Mutating a minibinder against PhoU

The target is the phosphate-specific transport system accessory protein PhoU, from Myxococcota.

Target sequence: MASERESRHEDSLVRGAPLRRRIHRDFESELRTLNESLLSMAGRVEQMIGQAVRALFAKDANIAQAVREADRLVNAAEIRIDGLVLKILARRQPMGSDLRFLTRALKMVTDIERIGDLAVNLGKQAIDLAELSPHDATVHPAIERMAEVVRAMIGDALDAFVERDAEGAREVIERDDEVDELHDQVYEDVLAQMIAHPEMLPVGIRVQECAMYLERMGDHACNLAEQVVFLVHAKDIRHPPEPGA

Starting binder sequence: MERLLQLAADTRRGIRYGDEDAAFEAFEAGAELARDDPEAEATLREVLLPPDFDRLLRRWRASR

Computed backbone of the complex, before any changes:
Amino acid sequence: MASERESRHEDSLVRGAPLRRRIHRDFESELRTLNESLLSMAGRVEQMIGQAVRALFAKDANIAQAVREADRLVNAAEIRIDGLVLKILARRQPMGSDLRFLTRALKMVTDIERIGDLAVNLGKQAIDLAELSPHDATVHPAIERMAEVVRAMIGDALDAFVERDAEGAREVIERDDEVDELHDQVYEDVLAQMIAHPEMLPVGIRVQECAMYLERMGDHACNLAEQVVFLVHAKDIRHPPEPGA
Amino acid sequence: MERLLQLAADTRRGIRYGDEDAAFEAFEAGAELARDDPEAEATLREVLLPPDFDRLLRRWRASR
Repeated sequence: MASERESRHEDSLVRGAPLRRRIHRDFESELRTLNESLLSMAGRVEQMIGQAVRALFAKDANIAQAVREADRLVNAAEIRIDGLVLKILARRQPMGSDLRFLTRALKMVTDIERIGDLAVNLGKQAIDLAELSPHDATVHPAIERMAEVVRAMIGDALDAFVERDAEGAREVIERDDEVDELHDQVYEDVLAQMIAHPEMLPVGIRVQECAMYLERMGDHACNLAEQVVFLVHAKDIRHPPEPGA
Repeated sequence: MERLLQLAADTRRGIRYGDEDAAFEAFEAGAELARDDPEAEATLREVLLPPDFDRLLRRWRASR
């Protein structure tokens, strides 16, 4: 009953797209598609982090499975974006800020994909925690705050990249200090709990691993924001870097 | 098209920070731009993603 809908849609979609060279595509259109894809990829990762945290607090394996399925879309987006950037580079031979934008985009998709992998790992901890202590496994409240900060860092970094906003990107980099502080808070609080209550060791270790995954996501989000700073300031950095550090 | 991407990004920012009214205001502006433009609608759907897009679209339809 009602199975004919699929046939009609398949035919129209497969035959409707002419070759890129024949459809009036230009460099601006290709950059627009790239920006759309980058924002979409970042949005998927933001949603995955939120879902993973909900799975942790709800102890819900179905939500954790949805995170794993979403990661396949992130991986596919990485492949698609890599392909698009390489084609633009080969066909257009862009220079200056356009070249920098394209080469930074390649680096950014790698970091976004790694954040997706970390979100899957975070969701897996939800499953493990549900098996260990389904009623009383209180996830440390700093975990939720870390996730909020990391999600904002990722989204704001990608918005800054598309808008070429170095100041917005610097604000993202500054927020990593909050993620690091929250990570340390979770580590110390959970360690104290495990020392006082050794039976909590299996739960405590997993809560510490959740904080570790989120801290690593913060590191990757900083890498994203650093690409924006490089993109904007490379045209103004004609002098050697300052020696030292 | 650049204005549409900005509105989509603003929508996501509102969602990101838990400000559903700000998200809806940006979505509403984007939806008006996309009213007769299937490519613009595809951009909103691609950037916002189905759960958030469908929720905001339902609210927009109810507000008309």

All structures and outcomes here come from a model's predictions, not from measurement, and real binding may differ.

Trial 1. Q: The binder's Leu49 sits in a loop and rests against the target's Gly43, Arg44 and Gln47. What does p.Leu49Phe do? A: By the model, the variant is far less likely to bind than the starting design, which remains the current lead. It has no reliable placement on the target, so there are no new contacts to read. Phenylalanine is hydrophobic like leucine, but its larger, rigid ring may not fit so close to the target's helix.

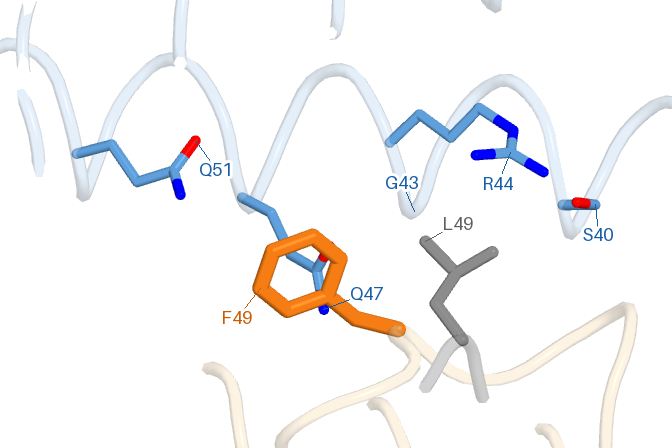
The p.Leu49Phe variant laid onto the earlier pose, with the old side chain in gray, the new one in orange and target residues, including Gly43, Arg44 and Gln47, in blue. Here and below, any dashes link polar atoms that lie close in one sampled model; the text goes by what most predictions agree on, which may be fewer bonds.

Trial 2. Q: Pro51, in the binder's fourth helix, only grazes the target's Gln47. How does p.Pro51Glu fare? A: Binding becomes much less likely in the prediction, and the mutation is dropped. The model cannot settle on a bound arrangement. So light a contact hardly explains this; perhaps proline's rigid backbone helps position the neighboring loop that carries Leu49.

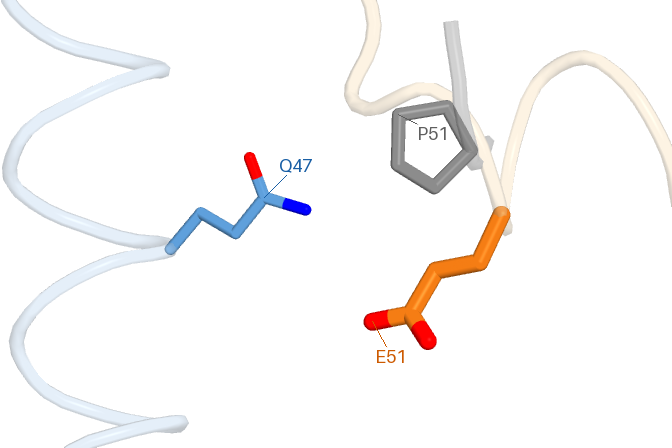
Close-up of p.Pro51Glu with the target's Gln47.

Trial 3. Q: Leu4, in the binder's first helix, has no consistent contact with the target. What follows from p.Leu4Arg? A: The model finds this variant more likely to bind, and it becomes the current lead. The binder shifts, and Arg4 lies against the target's Arg32, although both are positive. The binder's Glu2 now meets Arg32 in a salt bridge, and its Leu5 reaches the target's Asn35. Meanwhile, binder Arg13 loses its salt bridge to target Asp156, and binder Glu46 loses a hydrogen bond to target Ser40. Since like charges repel, the gain plausibly comes from the new seating more than from the arginine pair itself.

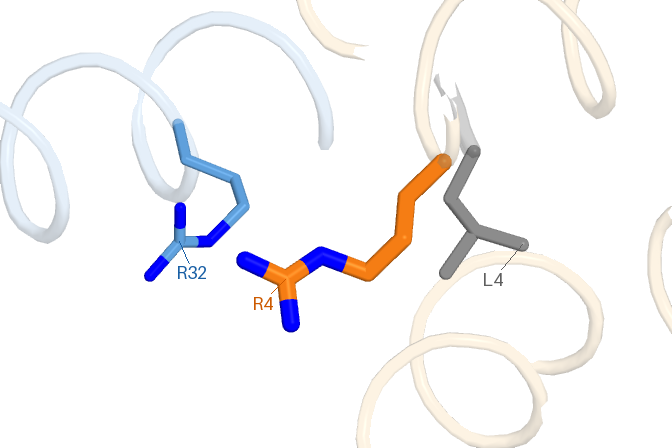
Close-up of p.Leu4Arg and the target's Arg32, with the old binder laid onto the new pose.

Trial 4. Q: In the current lead, Leu5 of the first helix nestles against the target's Asn35, Leu39 and Val162. What is the effect of p.Leu5Lys? A: The variant is much less likely to bind, by the model, so Leu5 stays. No dependable complex emerges. Leu39 and Val162 offer a hydrophobic surface, where lysine's charged tip would probably give up water without finding a good partner.

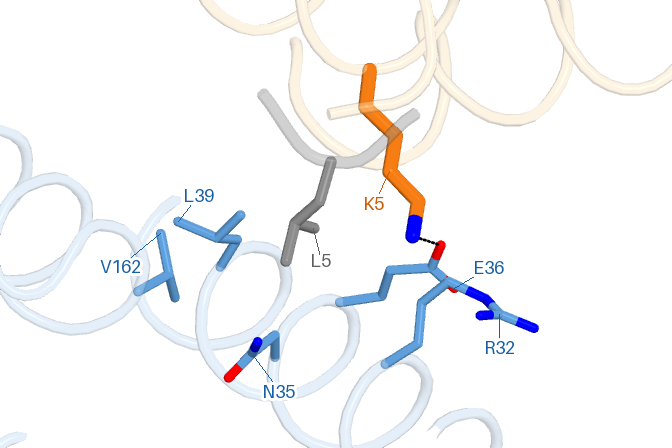
Close-up of p.Leu5Lys among the target's Arg32, Asn35, Glu36, Leu39 and Val162.

Trial 5. Q: And what of p.Leu5Arg, which replaces the same leucine beside the target's Asn35, Leu39 and Val162? A: The predicted chance of binding again falls steeply, and the current lead stands. This variant also lacks a reliable placement. Lysine and arginine together suggest that a long, positive side chain cannot replace leucine's branched hydrocarbon here, even with the target's acidic Glu36 nearby.

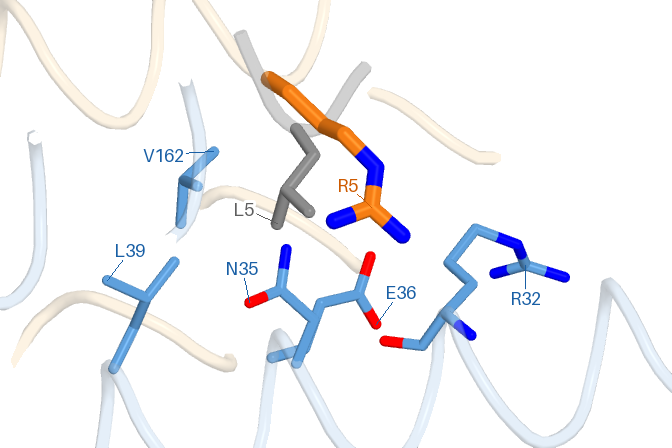
Close-up of p.Leu5Arg with the target's Arg32, Asn35, Glu36, Leu39 and Val162.

Trial 6. Q: Glu2, in the loop that opens the binder, leans on the target's Arg32 and forms a salt bridge with it. What happens with p.Glu2Gln? A: The model makes binding far less likely, and the mutation is not kept. The binder shifts, and Gln2 holds no lasting contact with the target. Glutamine is close to glutamate in size but neutral, so the negative charge appears to be what matters, perhaps especially with the binder's Arg4 so near Arg32.

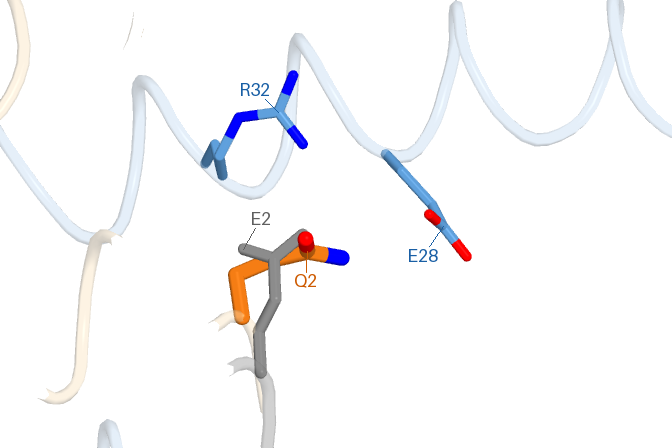
Close-up of p.Glu2Gln with the target's Glu28 and Arg32.

Trial 7. Q: Where does p.Glu2Asp, a shortening of the side chain that pairs with the target's Arg32, leave the design? A: It is more likely to bind, by the model, and takes over as the current lead, carrying Arg4 along. Asp2 keeps the salt bridge to Arg32, though it no longer rests against that residue as glutamate did. This fits the idea that charge counts most here. A shorter side chain may also lose less freedom on pairing, but the contacts alone do not explain the gain.

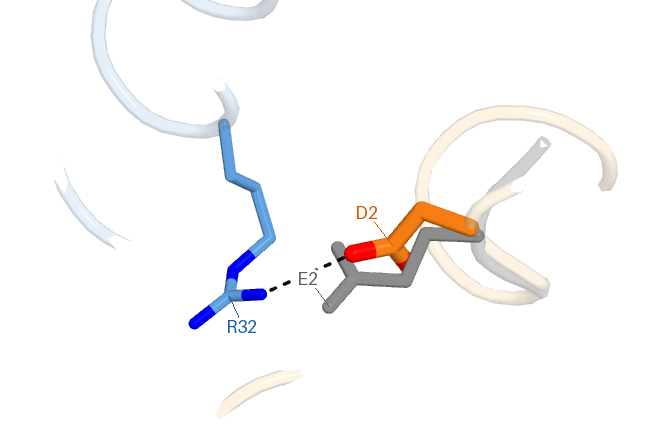
Close-up of p.Glu2Asp with the target's Arg32.

Trial 8. Q: The binder's Glu46, in its third helix, lies against the target's Glu36, and its backbone hydrogen-bonds to the target's Ser40. What does reversing its charge with p.Glu46Arg do? A: The variant is about as likely to bind as the current lead, by the model, and is not adopted. Arg46 forms a salt bridge with Glu36 and keeps the backbone bond, while the binder shifts. An exposed salt bridge competes with water and may be worth little, or the shift may offset it.

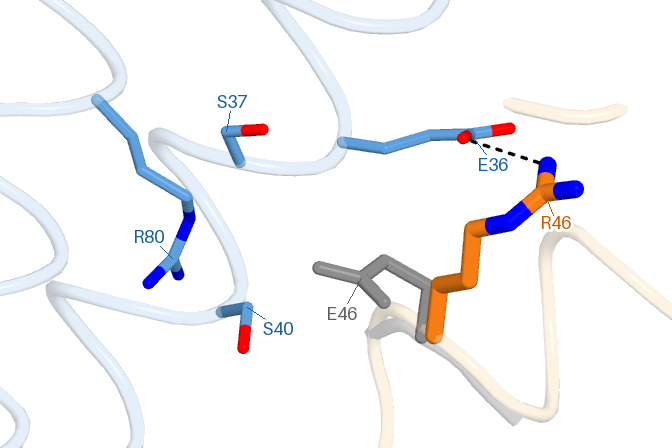
Close-up of p.Glu46Arg with the target's Glu36, Ser37, Ser40 and Arg80.

Trial 9. Q: Arg61, in the binder's fourth helix, hydrogen-bonds to the backbone of the target's Glu10 and Ser12. How does the design respond to p.Arg61Glu? A: The predicted likelihood of binding hardly moves, and Arg61 is retained. Glu61 makes no persistent contact with the target. The lost bonds therefore seem dispensable, possibly because this stretch near the target's N-terminus is mobile.

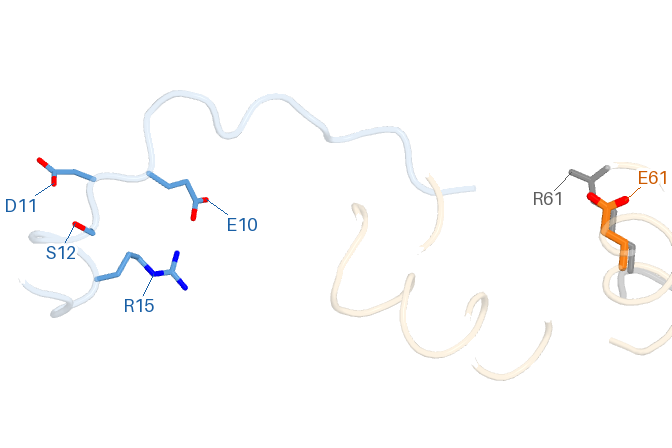
Close-up of p.Arg61Glu with the target's Glu10, Asp11, Ser12 and Arg15.

Trial 10. Q: The binder's Glu46 still touches the target's Glu36 and bonds through its backbone to Ser40. What comes of p.Glu46Gln? A: The model sees binding as neither more nor less likely, so the current lead holds. Gln46 preserves both contacts. Negative, positive and neutral side chains now fare alike here, which suggests that the useful part is the backbone hydrogen bond they all share.

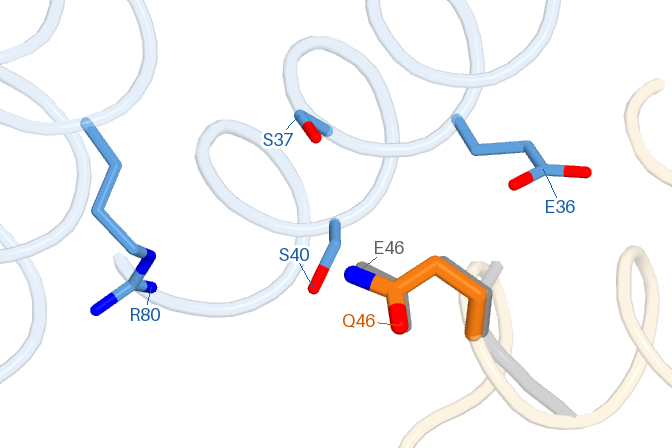
Close-up of p.Glu46Gln with the target's Glu36, Ser37, Ser40 and Arg80.

Trial 11. Q: Glu41, in the binder's third helix, touches the target's Ser12 and Leu13, hydrogen-bonding to the serine and to the leucine's backbone. What does p.Glu41Leu bring? A: The modelled chance of binding is essentially unchanged, and Glu41 stays. Leu41 cannot make those side-chain hydrogen bonds and finds no stable contact in their place. As with the binder's Arg61, polar links to the target's N-terminal stretch seem to contribute little.

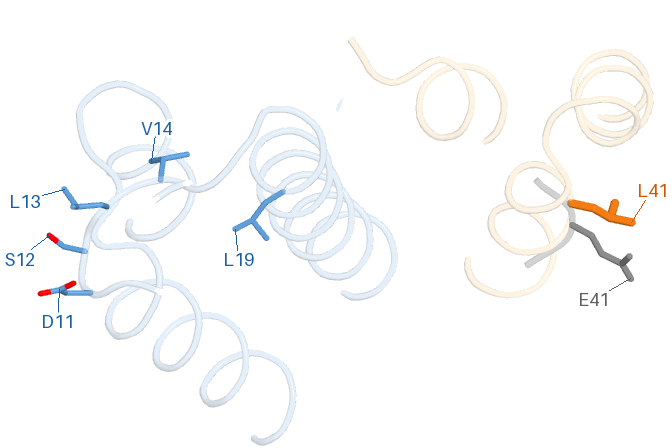
Close-up of p.Glu41Leu with the target's Asp11, Ser12, Leu13, Val14 and Leu19.

Trial 12. Q: Val47, in the binder's third helix, sits against the target's Glu36 and Leu39. What is the result of p.Val47Ala? A: By the model, the binder becomes much less likely to bind, and the valine is kept. No trustworthy bound arrangement is found. Alanine lacks valine's branching methyl groups, and their removal probably leaves a gap over Leu39, the hydrophobic residue that the binder's Leu5 also touches.

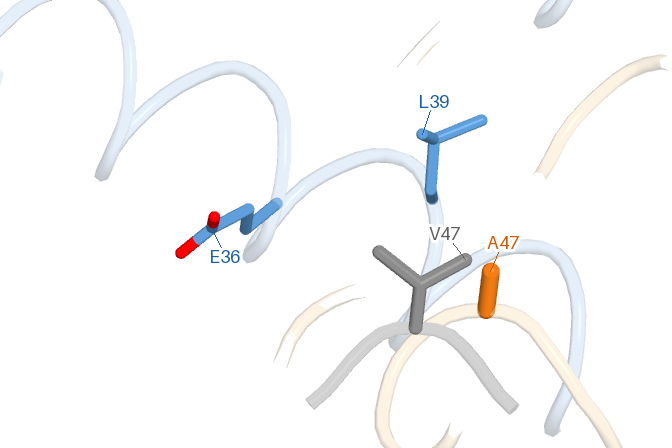
Close-up of p.Val47Ala with the target's Glu36 and Leu39.

Trial 13. Q: Arg12, in the binder's first helix, forms salt bridges with the target's Glu46 and Asp159, lies along Leu39, and hydrogen-bonds to the backbone of Leu39 and Gly155. How does p.Arg12Val compare? A: It is far less likely to bind in the model's view, and the current lead is unchanged. The variant cannot be placed with any certainty. Arginine's long chain and positive, hydrogen-bonding tip span two target helices, and short, nonpolar valine presumably supplies neither the reach nor the charge.

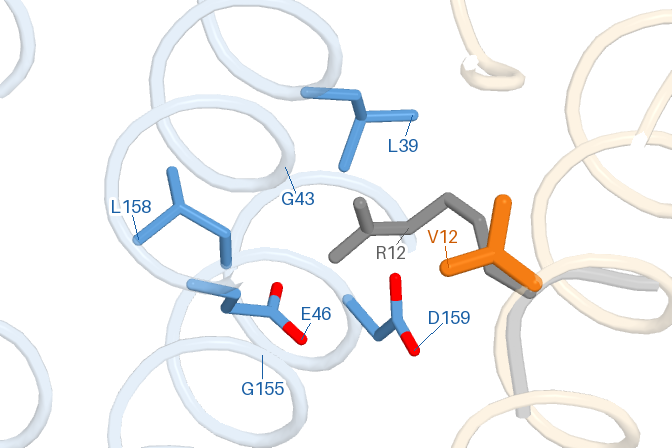
The p.Arg12Val variant laid onto the earlier pose, with the target's Leu39, Glu46, Gly155 and Asp159 among the residues drawn.

Trial 14. Q: Ala9, in the binder's first helix, just brushes the target's Asp159 and Glu163. What does p.Ala9Val do? A: Binding is more likely, by the model, and the variant becomes the current lead, keeping Asp2 and Arg4. Val9 fits against the target's Leu39, Asp159, Val162 and Glu163. The binder's Gln6 no longer presses on Glu163, though it still hydrogen-bonds there, and its Arg12 loses the bond to the Leu39 backbone. Valine probably fills space that alanine left open, burying enough hydrophobic surface to outweigh those losses.

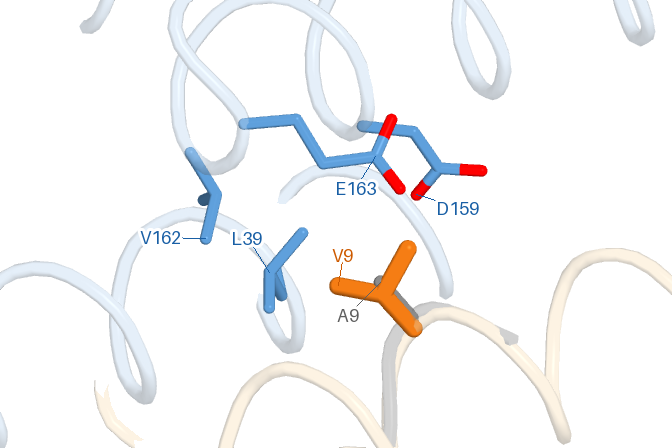
Close-up of p.Ala9Val with the target's Leu39, Asp159, Val162 and Glu163.

Trial 15. Q: The binder's Arg13, also in the first helix, forms salt bridges with the target's Asp159 and Glu163. What follows from p.Arg13Tyr? A: The variant is much less likely to bind, by the model, and is set aside. The binder adopts a different pose, with Tyr13 hydrogen-bonding to the target's His183 and touching Tyr187 and Met212. Neutral tyrosine cannot form the salt bridges, which likely helped hold the binder at its original site, and the new contacts do not appear to compensate.

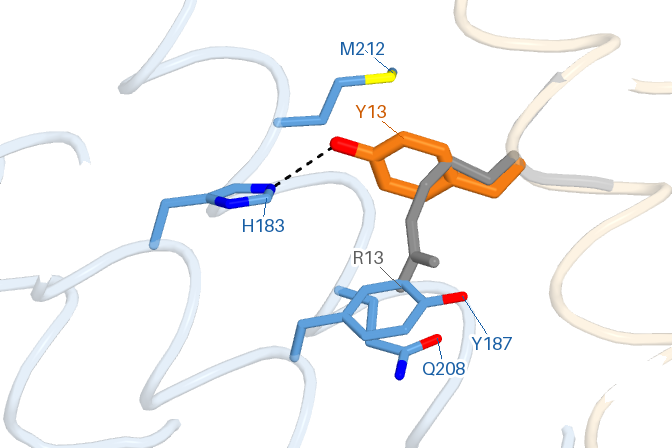
Close-up of p.Arg13Tyr with the target's His183, Tyr187, Gln208 and Met212, the old binder laid onto the new pose.

The best design overall is the one from trial 14, carrying p.Glu2Asp/p.Leu4Arg/p.Ala9Val. By the model, it is far more likely to bind than the starting design, and its interface is predicted with confidence.

Final binder sequence: MDRRLQLAVDTRRGIRYGDEDAAFEAFEAGAELARDDPEAEATLREVLLPPDFDRLLRRWRASR

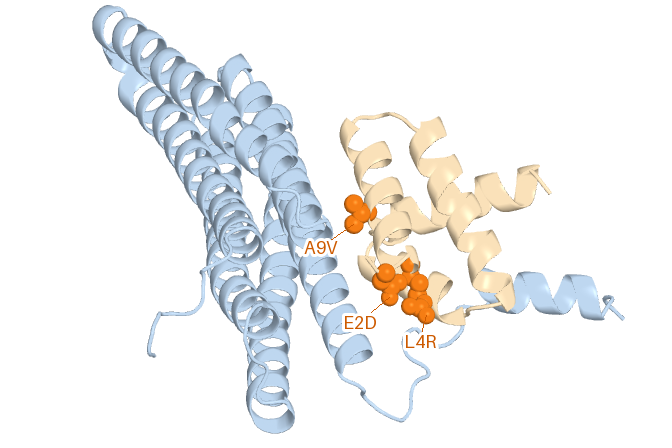
The whole final complex, with the target in pale blue, the binder in pale orange and the side chains that differ from the start as orange spheres.

The predictions favor a binder that covers the target's hydrophobic Leu39 and Val162 with well-fitted aliphatic side chains: Leu5, Val9 and Val47 in this design. Beside that patch, they favor arginines at binder positions 12 and 13, facing the target's acidic Glu46, Asp159 and Glu163. The binder's Arg16 joins this charged network, though it goes untested. The target's Arg32 calls for an acid at binder position 2, with aspartate ahead of glutamate, and arginine does better than leucine at position 4, possibly by reseating the binder.

The predictions disfavor a positive charge at binder position 5, a neutral amide at 2, trimming Val47 to alanine, and trading Arg12 or Arg13 for the uncharged residues tried. Leu49 and Pro51 are better left in place than changed to phenylalanine and glutamate. Binder positions 41, 46 and 61 tolerate the mutations tried, so an added salt bridge or a lost hydrogen bond there is expected to matter much less than the fit over the hydrophobic patch and the charge pairs around it.